# Designing a nanobody against ribosomal protein S17

The target was 30S ribosomal protein S17 from Puccinia triticina, possibly a single domain of it. The site comprised several strands and their adjoining loops, mixing hydrophobic, polar and basic side chains.

Target sequence: LRTTPSASSMSLLAVAKPIAKPVVGVVIQSGIQPKTVKVLRTTQVLHRVVPKAIKKSVVYTVHDEKNSARRGDKVEIIPAGRRISTNKTYALSQILR

Starting nanobody (VHH): QVQLQESGGGLVQAGGSLRLSCAASGSVSSALYMGWYRQAPGKQRELLASIIDDGDTDYADSVKDRFTISRDNAKNTVYLQINSLKPEDTAVYYCNSFYEYSEDSFRDYWGQGTQVTVSS

Here is the predicted structure of the unmutated complex.
Amino acid sequence: LRTTPSASSMSLLAVAKPIAKPVVGVVIQSGIQPKTVKVLRTTQVLHRVVPKAIKKSVVYTVHDEKNSARRGDKVEIIPAGRRISTNKTYALSQILR
Amino acid sequence: QVQLQESGGGLVQAGGSLRLSCAASGSVSSALYMGWYRQAPGKQRELLASIIDDGDTDYADSVKDRFTISRDNAKNTVYLQINSLKPEDTAVYYCNSFYEYSEDSFRDYWGQGTQVTVSS
């Protein structure tokens, strides 16, 4: 690992490792399983080989430690950095108002 | 635009079963999420079961041994099999979906509901 930019002053050259970008979506389900929400995200995928935007929709299973999100909330989620449980690799970052 | 229509409710004796249907019509590419709720008089609407496009299902603990959600993508229809019915299951049952509408917006769609009445 990676981890620590450590090994020597050469680590200054490896200053930035990719940071997982937060994503935004809408909570479509909460309250059935503890600390768990489902978040719907639709993005437009625009690739250099695709001549037009294509919509892609994904449902994420997201960890909500404080049971704070409710259905209809617009939220920001981030990769949890590890698998929290089956299909739950994202965590709630904040609820957007 | 999407319309949801529930059917299959009615009067049934305790211990009986019903199969509720939710048919989606309109401009549907496919539902990413379908949920079944119910609301008894004077109570809050309660989520019972859900199914997402990959087939993953969730159930409220109060019903998971008696209710089964499934869907038929060819008919754009989701079903809720409700078994071993009790008088406390009496309620209006609603289906719900989120559909991609356009751009970065999602629409929350509800059916009109179907009444289930369980007599003792």
């Amino acid at each position: 690992l990676r981890t620590t930019p450590s090994a020597s002053s050469m680590s200054l050259l490896a200053v930035a490792k990719p940071i997982a970008k937060p994503v935004v979506g809408v909570v479509i389900q909460s309250g059935i399983q503890p600390k768990t929400v489902k978040v719907l995200r639709t993005t437009q995928v625009l690739h250099r080989v695709v001549p037009k935007a294509i919509k892609k929709s994904v449902v994420y299973t997201v960890h909500d430690e404080k049971n704070s999100a409710r259905r209809g909330d617009k939220v920001e989620i981030i990769p949890a950095g590890r698998r929290i449980s089956t299909n739950k690799t994202y965590a709630l970052s904040q609820i957007l108002r | 635009q999407v319309q949801l229509q529930e059917s299959g409710g009615g009067l049934v004796q305790a211990g009986g079963s019903l199969r509720l249907s939710c048919a989606a019509s309109g401009s549907v590419s496919s539902a990413l999420y379908m949920g079944w709720y119910r609301q008894a008089p004077g109570k809050q609407r309660e989520l019972l079961a859900s199914i997402i496009d990959d087939g993953d299902t969730d159930y409220a603990d109060s019903v998971k041994d008696r209710f089964t959600i499934s869907r038929d993508n060819a008919k754009n229809t989701v079903y809720l099999q409700i078994n071993s019915l009790k008088p406390e299951d009496t309620a209006v049952y609603y289906c719900n979906s989120f559909y991609e509408y356009s751009e970065d917006s999602f629409r929350d769609y509800w059916g009109q509901g179907t009444q289930v009445t369980v007599s003792s």

Numbering runs sequentially along each chain rather than by an antibody scheme, and all mutations were in the binder. Every structure and outcome here was computed, with none measured in an assay. Each round was compared with the working design, the best so far, beginning with the starting nanobody, which had no reliable pose.

## 1. Y33T+D104S

Y33 in CDR1 and D104 in CDR3 had no assignable contacts. Replacing both with small polar residues was predicted to impair binding. The variant also lacked a dependable pose, leaving the cause unknown.

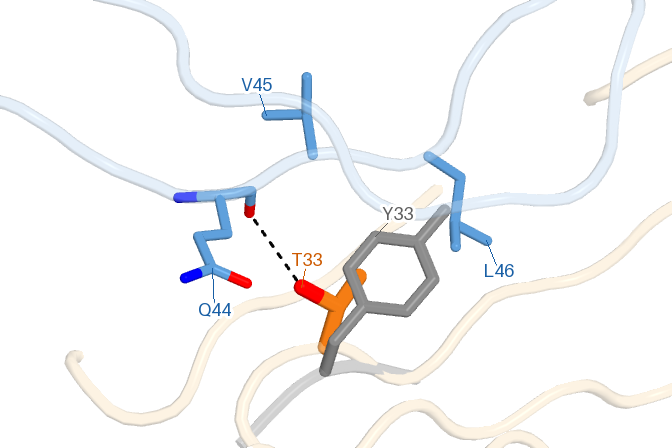
Y33T near target Q44, V45 and L46, with the old side chain gray, the new one orange and target residues blue. Here and below, any dashes link polar atoms that lie close in one sampled model; only those that persist from model to model count as bonds in the text.

## 2. S50K+E103S

This pair added a positive charge in CDR2 and removed a negative one in CDR3, at positions without known partners. It was predicted to be damaging. No clear pose emerged, though extra positive charge may suit this basic target poorly.

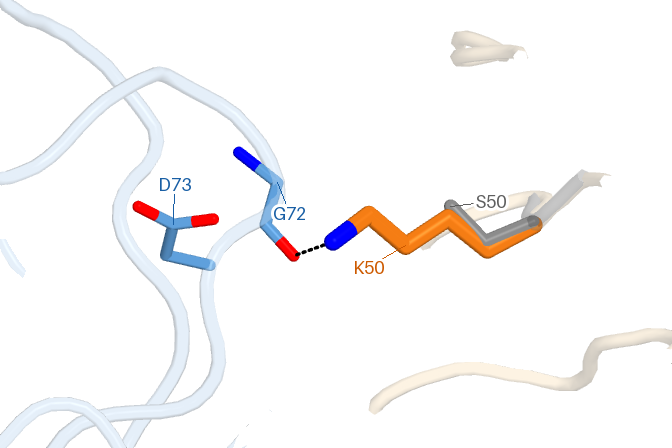
S50K near target G72 and D73.

## 3. Y33N+F106Y

Neither Y33 nor CDR3's F106 had established contacts. Making both more polar was predicted to impair binding. Placement remained uncertain, so the structure offered no explanation.

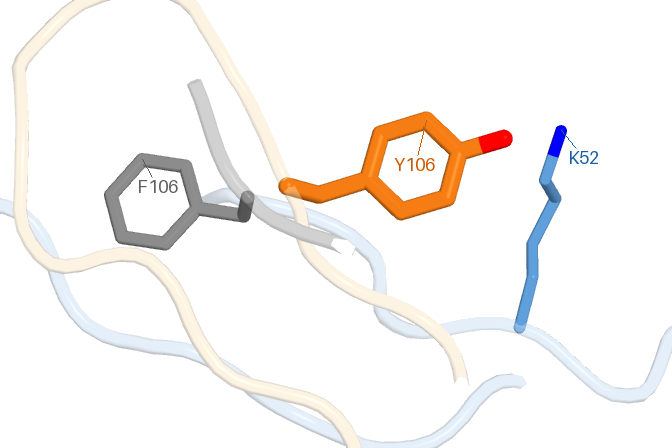
F106Y near target K52.

## 4. L32V+S50T

L32 in CDR1 and S50, both without known partners, became beta-branched. The mutations were predicted to be tolerated, with little change, and were not kept. V32 rested against target K55, while T50 found no consistent partner.

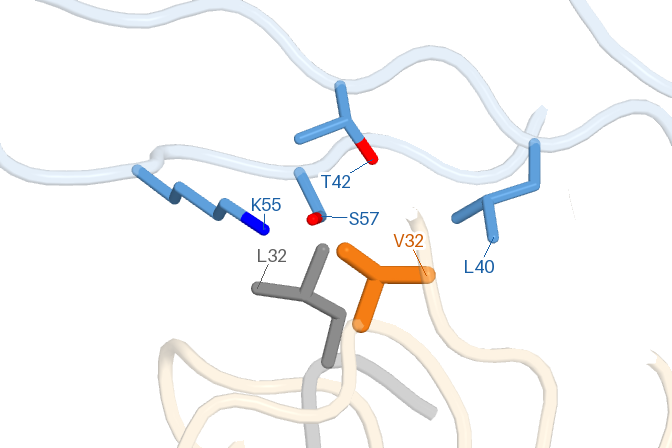
L32V with target L40, T42, K55 and S57.

## 5. S29Y+Y33M

S29 and Y33, both in CDR1, had no defined contacts. The pair was predicted to improve binding and became the working design. A pose now emerged, with M33 against target Q29 and Y29 making no lasting contact. Flexible methionine may have fitted where a rigid ring could not, although neither mutation was tested alone.

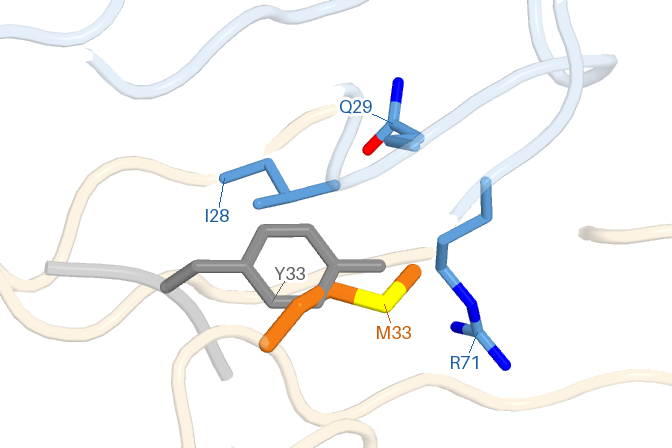
Y33M with target I28, Q29 and R71.

## 6. M33N+D58N

M33 lay against target Q29, while D58 in CDR2 hydrogen-bonded to Q29 and touched I32. The change was predicted to be severely damaging. The pose became unreliable, perhaps through losing methionine's nonpolar reach, aspartate's charge, or both.

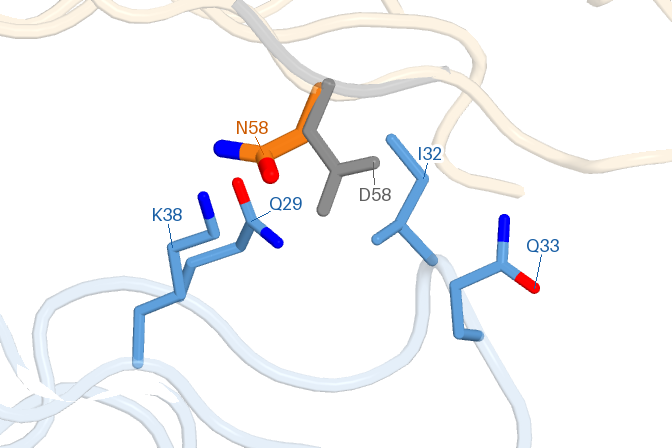
D58N overlaid on the earlier pose, with target Q29, I32, Q33 and K38.

## 7. L32F+N96R

L32 nestled against target I28 and L40, and N96 in CDR3 hydrogen-bonded to R71. Enlarging both was predicted to impair binding. In a different pose, F32 met target V26, L40 and T42, and R96 bonded to the backbone of target R97. Bulk, or repulsion from R71, may have displaced the binder.

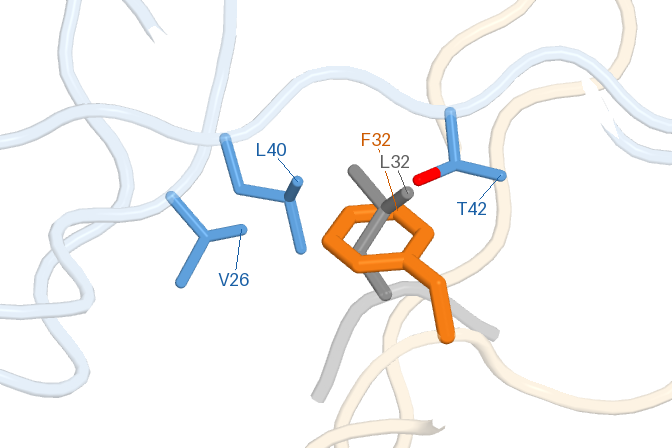
L32F with target V26, L40 and T42.

## 8. M33N+I52V

M33 contacted target Q29, and I52 in CDR2 leaned on V59. Shortening both was predicted to impair binding sharply. No trustworthy pose survived, plausibly because too much nonpolar surface had gone.

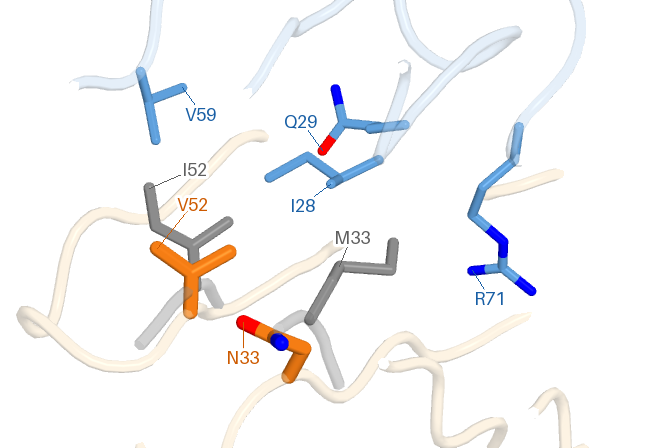
M33N+I52V overlaid on the earlier pose, with target I28, Q29, V59 and R71.

## 9. M33D+D56S

Alongside M33's contact with target Q29, D56 in CDR2 formed a salt bridge with K38. These mutations were predicted to be highly damaging. The pose dissolved, as with both M33N variants, suggesting that short polar residues suited position 33 poorly, though each came with another mutation.

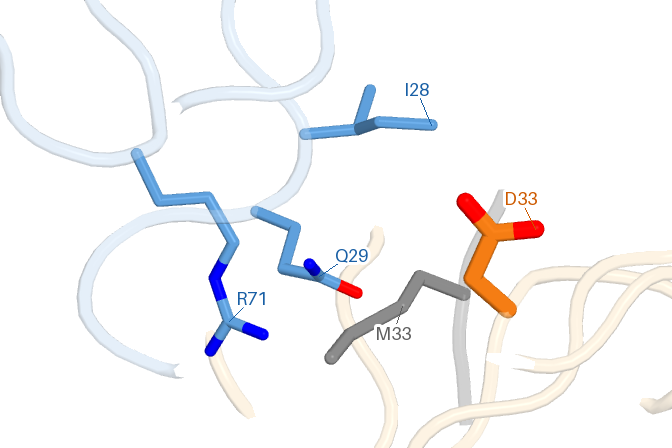
M33D overlaid on the earlier pose, with target I28, Q29 and R71.

## 10. M33F+I52T

M33 and I52, against target Q29 and V59 respectively, became aromatic and polar. The combination was predicted to impair binding. The binder docked differently, with F33 on target I28, L40 and V59 and T52 on S57. Hydrophobicity at 33 was apparently insufficient, whether because of the ring's shape or the accompanying threonine.

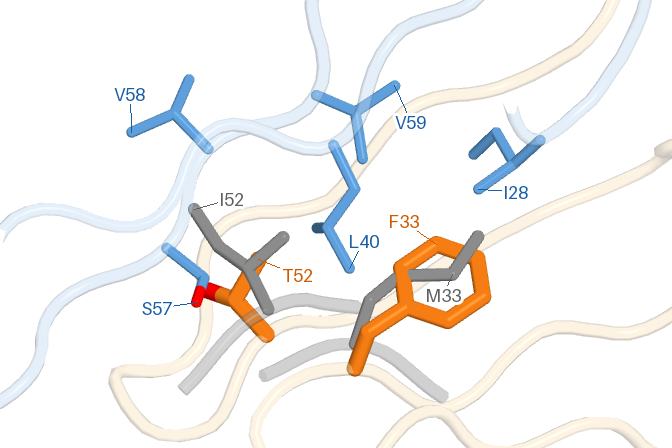
M33F+I52T with target I28, L40, S57, V58 and V59.

## 11. S50T+F106V

S50 hydrogen-bonded to target Q29, and F106 covered V26. This pair was predicted to be strongly damaging. The model no longer placed the binder reliably. Threonine may have crowded Q29, or valine fallen short of V26; S50T's mild showing in round 4 preceded this interface.

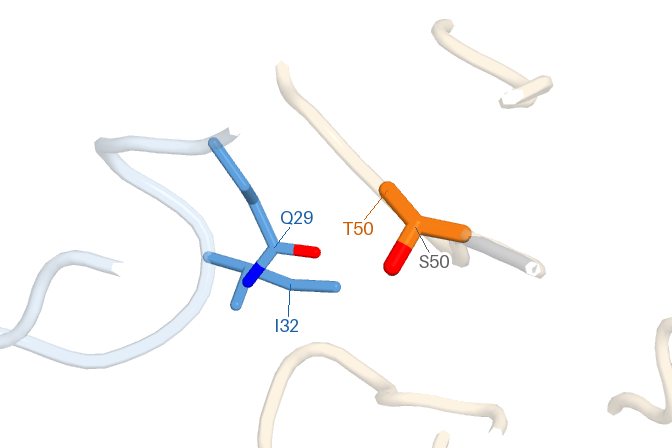
S50T overlaid on the earlier pose, with target Q29 and I32.

## 12. S30R+D53I

Neither S30 in CDR1 nor D53 in CDR2 touched the target consistently. The mutations were predicted to be advantageous and joined the working design. R30 hydrogen-bonded to target T42 and S57, I53 grazed I28, L40 and V59, and binder I52 gained contact with K38. Arginine's reach and the removal of a charge beside hydrophobic residues could both have helped.

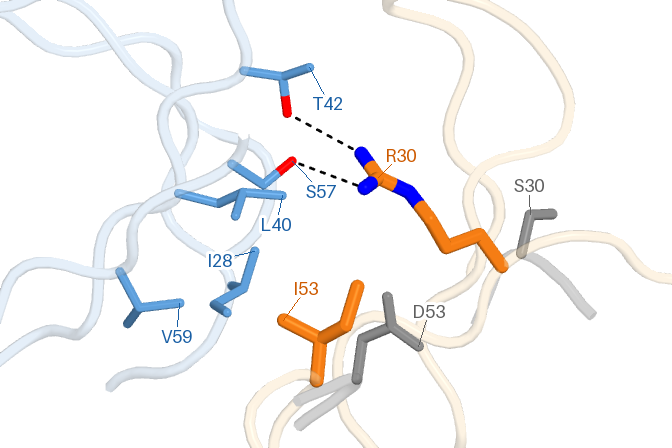
S30R+D53I with target I28, L40, T42, S57 and V59.

## 13. L32I+F98M

L32 sat on target I28 and L40, and F98 in CDR3 lay across I28, R71 and G72. Although both stayed hydrophobic, the swap was predicted to impair binding severely. I32 kept its partners, M98 lost G72, and binder E100 gained a salt bridge with K55. Losing the flat ring may have mattered, but these contacts hardly explained so large a drop.

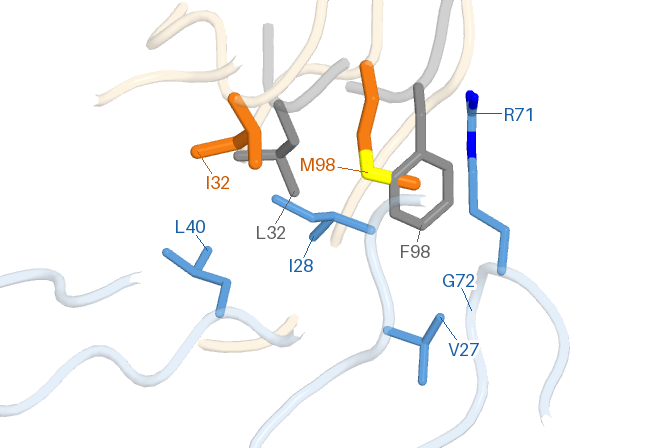
L32I+F98M with target V27, I28, L40, R71 and G72.

## 14. I53Y+D108E

I53 brushed target I28, L40 and V59, while D108 in CDR3 formed a salt bridge with R71. Larger residues here were predicted to be very damaging. No credible pose remained. Tyrosine may have been too bulky, or glutamate too long for the bridge's geometry.

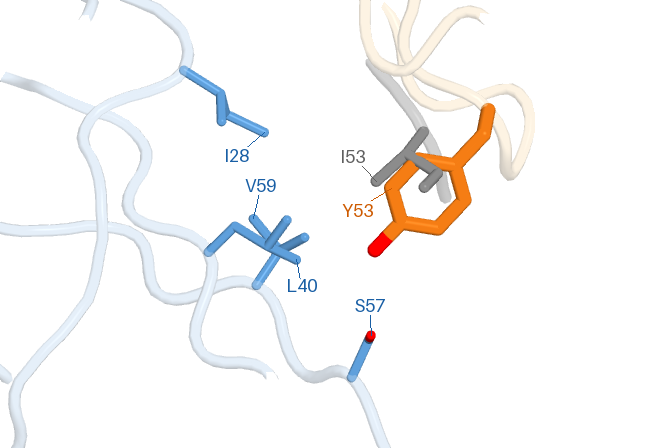
I53Y overlaid on the earlier pose, with target I28, L40, S57 and V59.

## 15. Y59F+D108W

Y59 in CDR2 made a backbone hydrogen bond to target Q33, and D108 paired with R71. The mutations were predicted to impair binding greatly. F59 kept its bond, but W108 merely rested on I28 and R71. The pose shifted: R30 traded its T42 and S57 bonds for one to the S57 backbone, L32 left I28, and M33 and L47 gained K38 and Q29 respectively. Losing the salt bridge was a plausible cause.

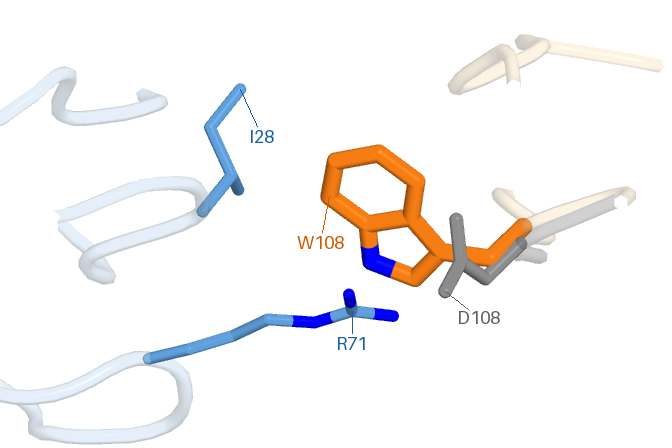
D108W with target I28 and R71.

## 16. I52L+D56S

I52 touched target I28, K38 and V59, and D56 was salt-bridged to K38. The pair was predicted to improve binding and was carried into the working design. L52 exchanged V59 for Q29, framework L47 also reached Q29, and S56 had no stable partner. Leucine's shape may have fitted better. The K38 bridge appeared dispensable here, pointing more toward M33D as the cause in round 9.

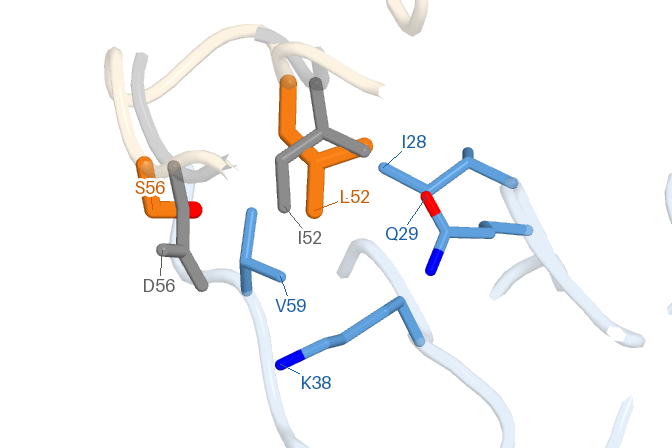
I52L+D56S with target I28, Q29, K38 and V59.

## 17. V28I+F106Y

V28 in CDR1 had no regular contact, and F106 lay on target V26. The changes were predicted to be tolerated, without gain, and were not adopted. I28 stayed unengaged and Y106 still covered target V26, suggesting that either ring served. R30 lost its hydrogen bonds and L52 its Q29 contact, at no evident net cost.

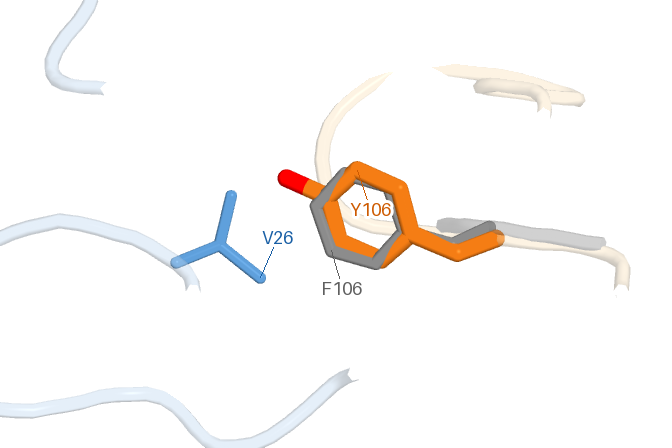
F106Y with target V26.

## What the target wants

The best design came from round 16 and carried S29Y+S30R+Y33M+I52L+D53I+D56S. It had a confidently modelled interface and was predicted to bind far better than the start.

Final sequence: QVQLQESGGGLVQAGGSLRLSCAASGSVYRALMMGWYRQAPGKQRELLASILIDGSTDYADSVKDRFTISRDNAKNTVYLQINSLKPEDTAVYYCNSFYEYSEDSFRDYWGQGTQVTVSS

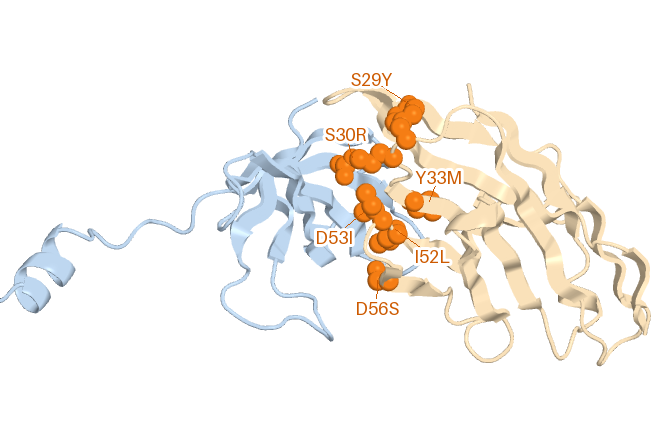
The final complex, with the target pale blue, the binder pale orange and side chains differing from the start as orange spheres.

The predictions favored closely fitted hydrophobic cover around target I28: binder L32 on I28 and L40, L52 on I28, Q29 and K38, and aromatic F98 on I28, R71 and G72. Phenylalanine or tyrosine at 106 covered target V26, while binder L47 met Q29 and I32, and D54 touched V59.

Polar contacts surrounded this patch. Binder S50 and D58 hydrogen-bonded to target Q29, and D58 and the Y59 backbone to Q33. Binder N96 and D108 held target R71, and D104 paired with K74. Binder R30 reached T42 and S57, although those bonds appeared expendable.

Because mutations came in pairs, individual preferences remain inferences. The predictions favored keeping methionine at 33, though it was not among the final principal contacts, and aspartate at 108. They argued against short polar residues at 33, a positive charge facing target R71, losing the rings at 98 or 106, and added bulk at 32 or a ring at 53.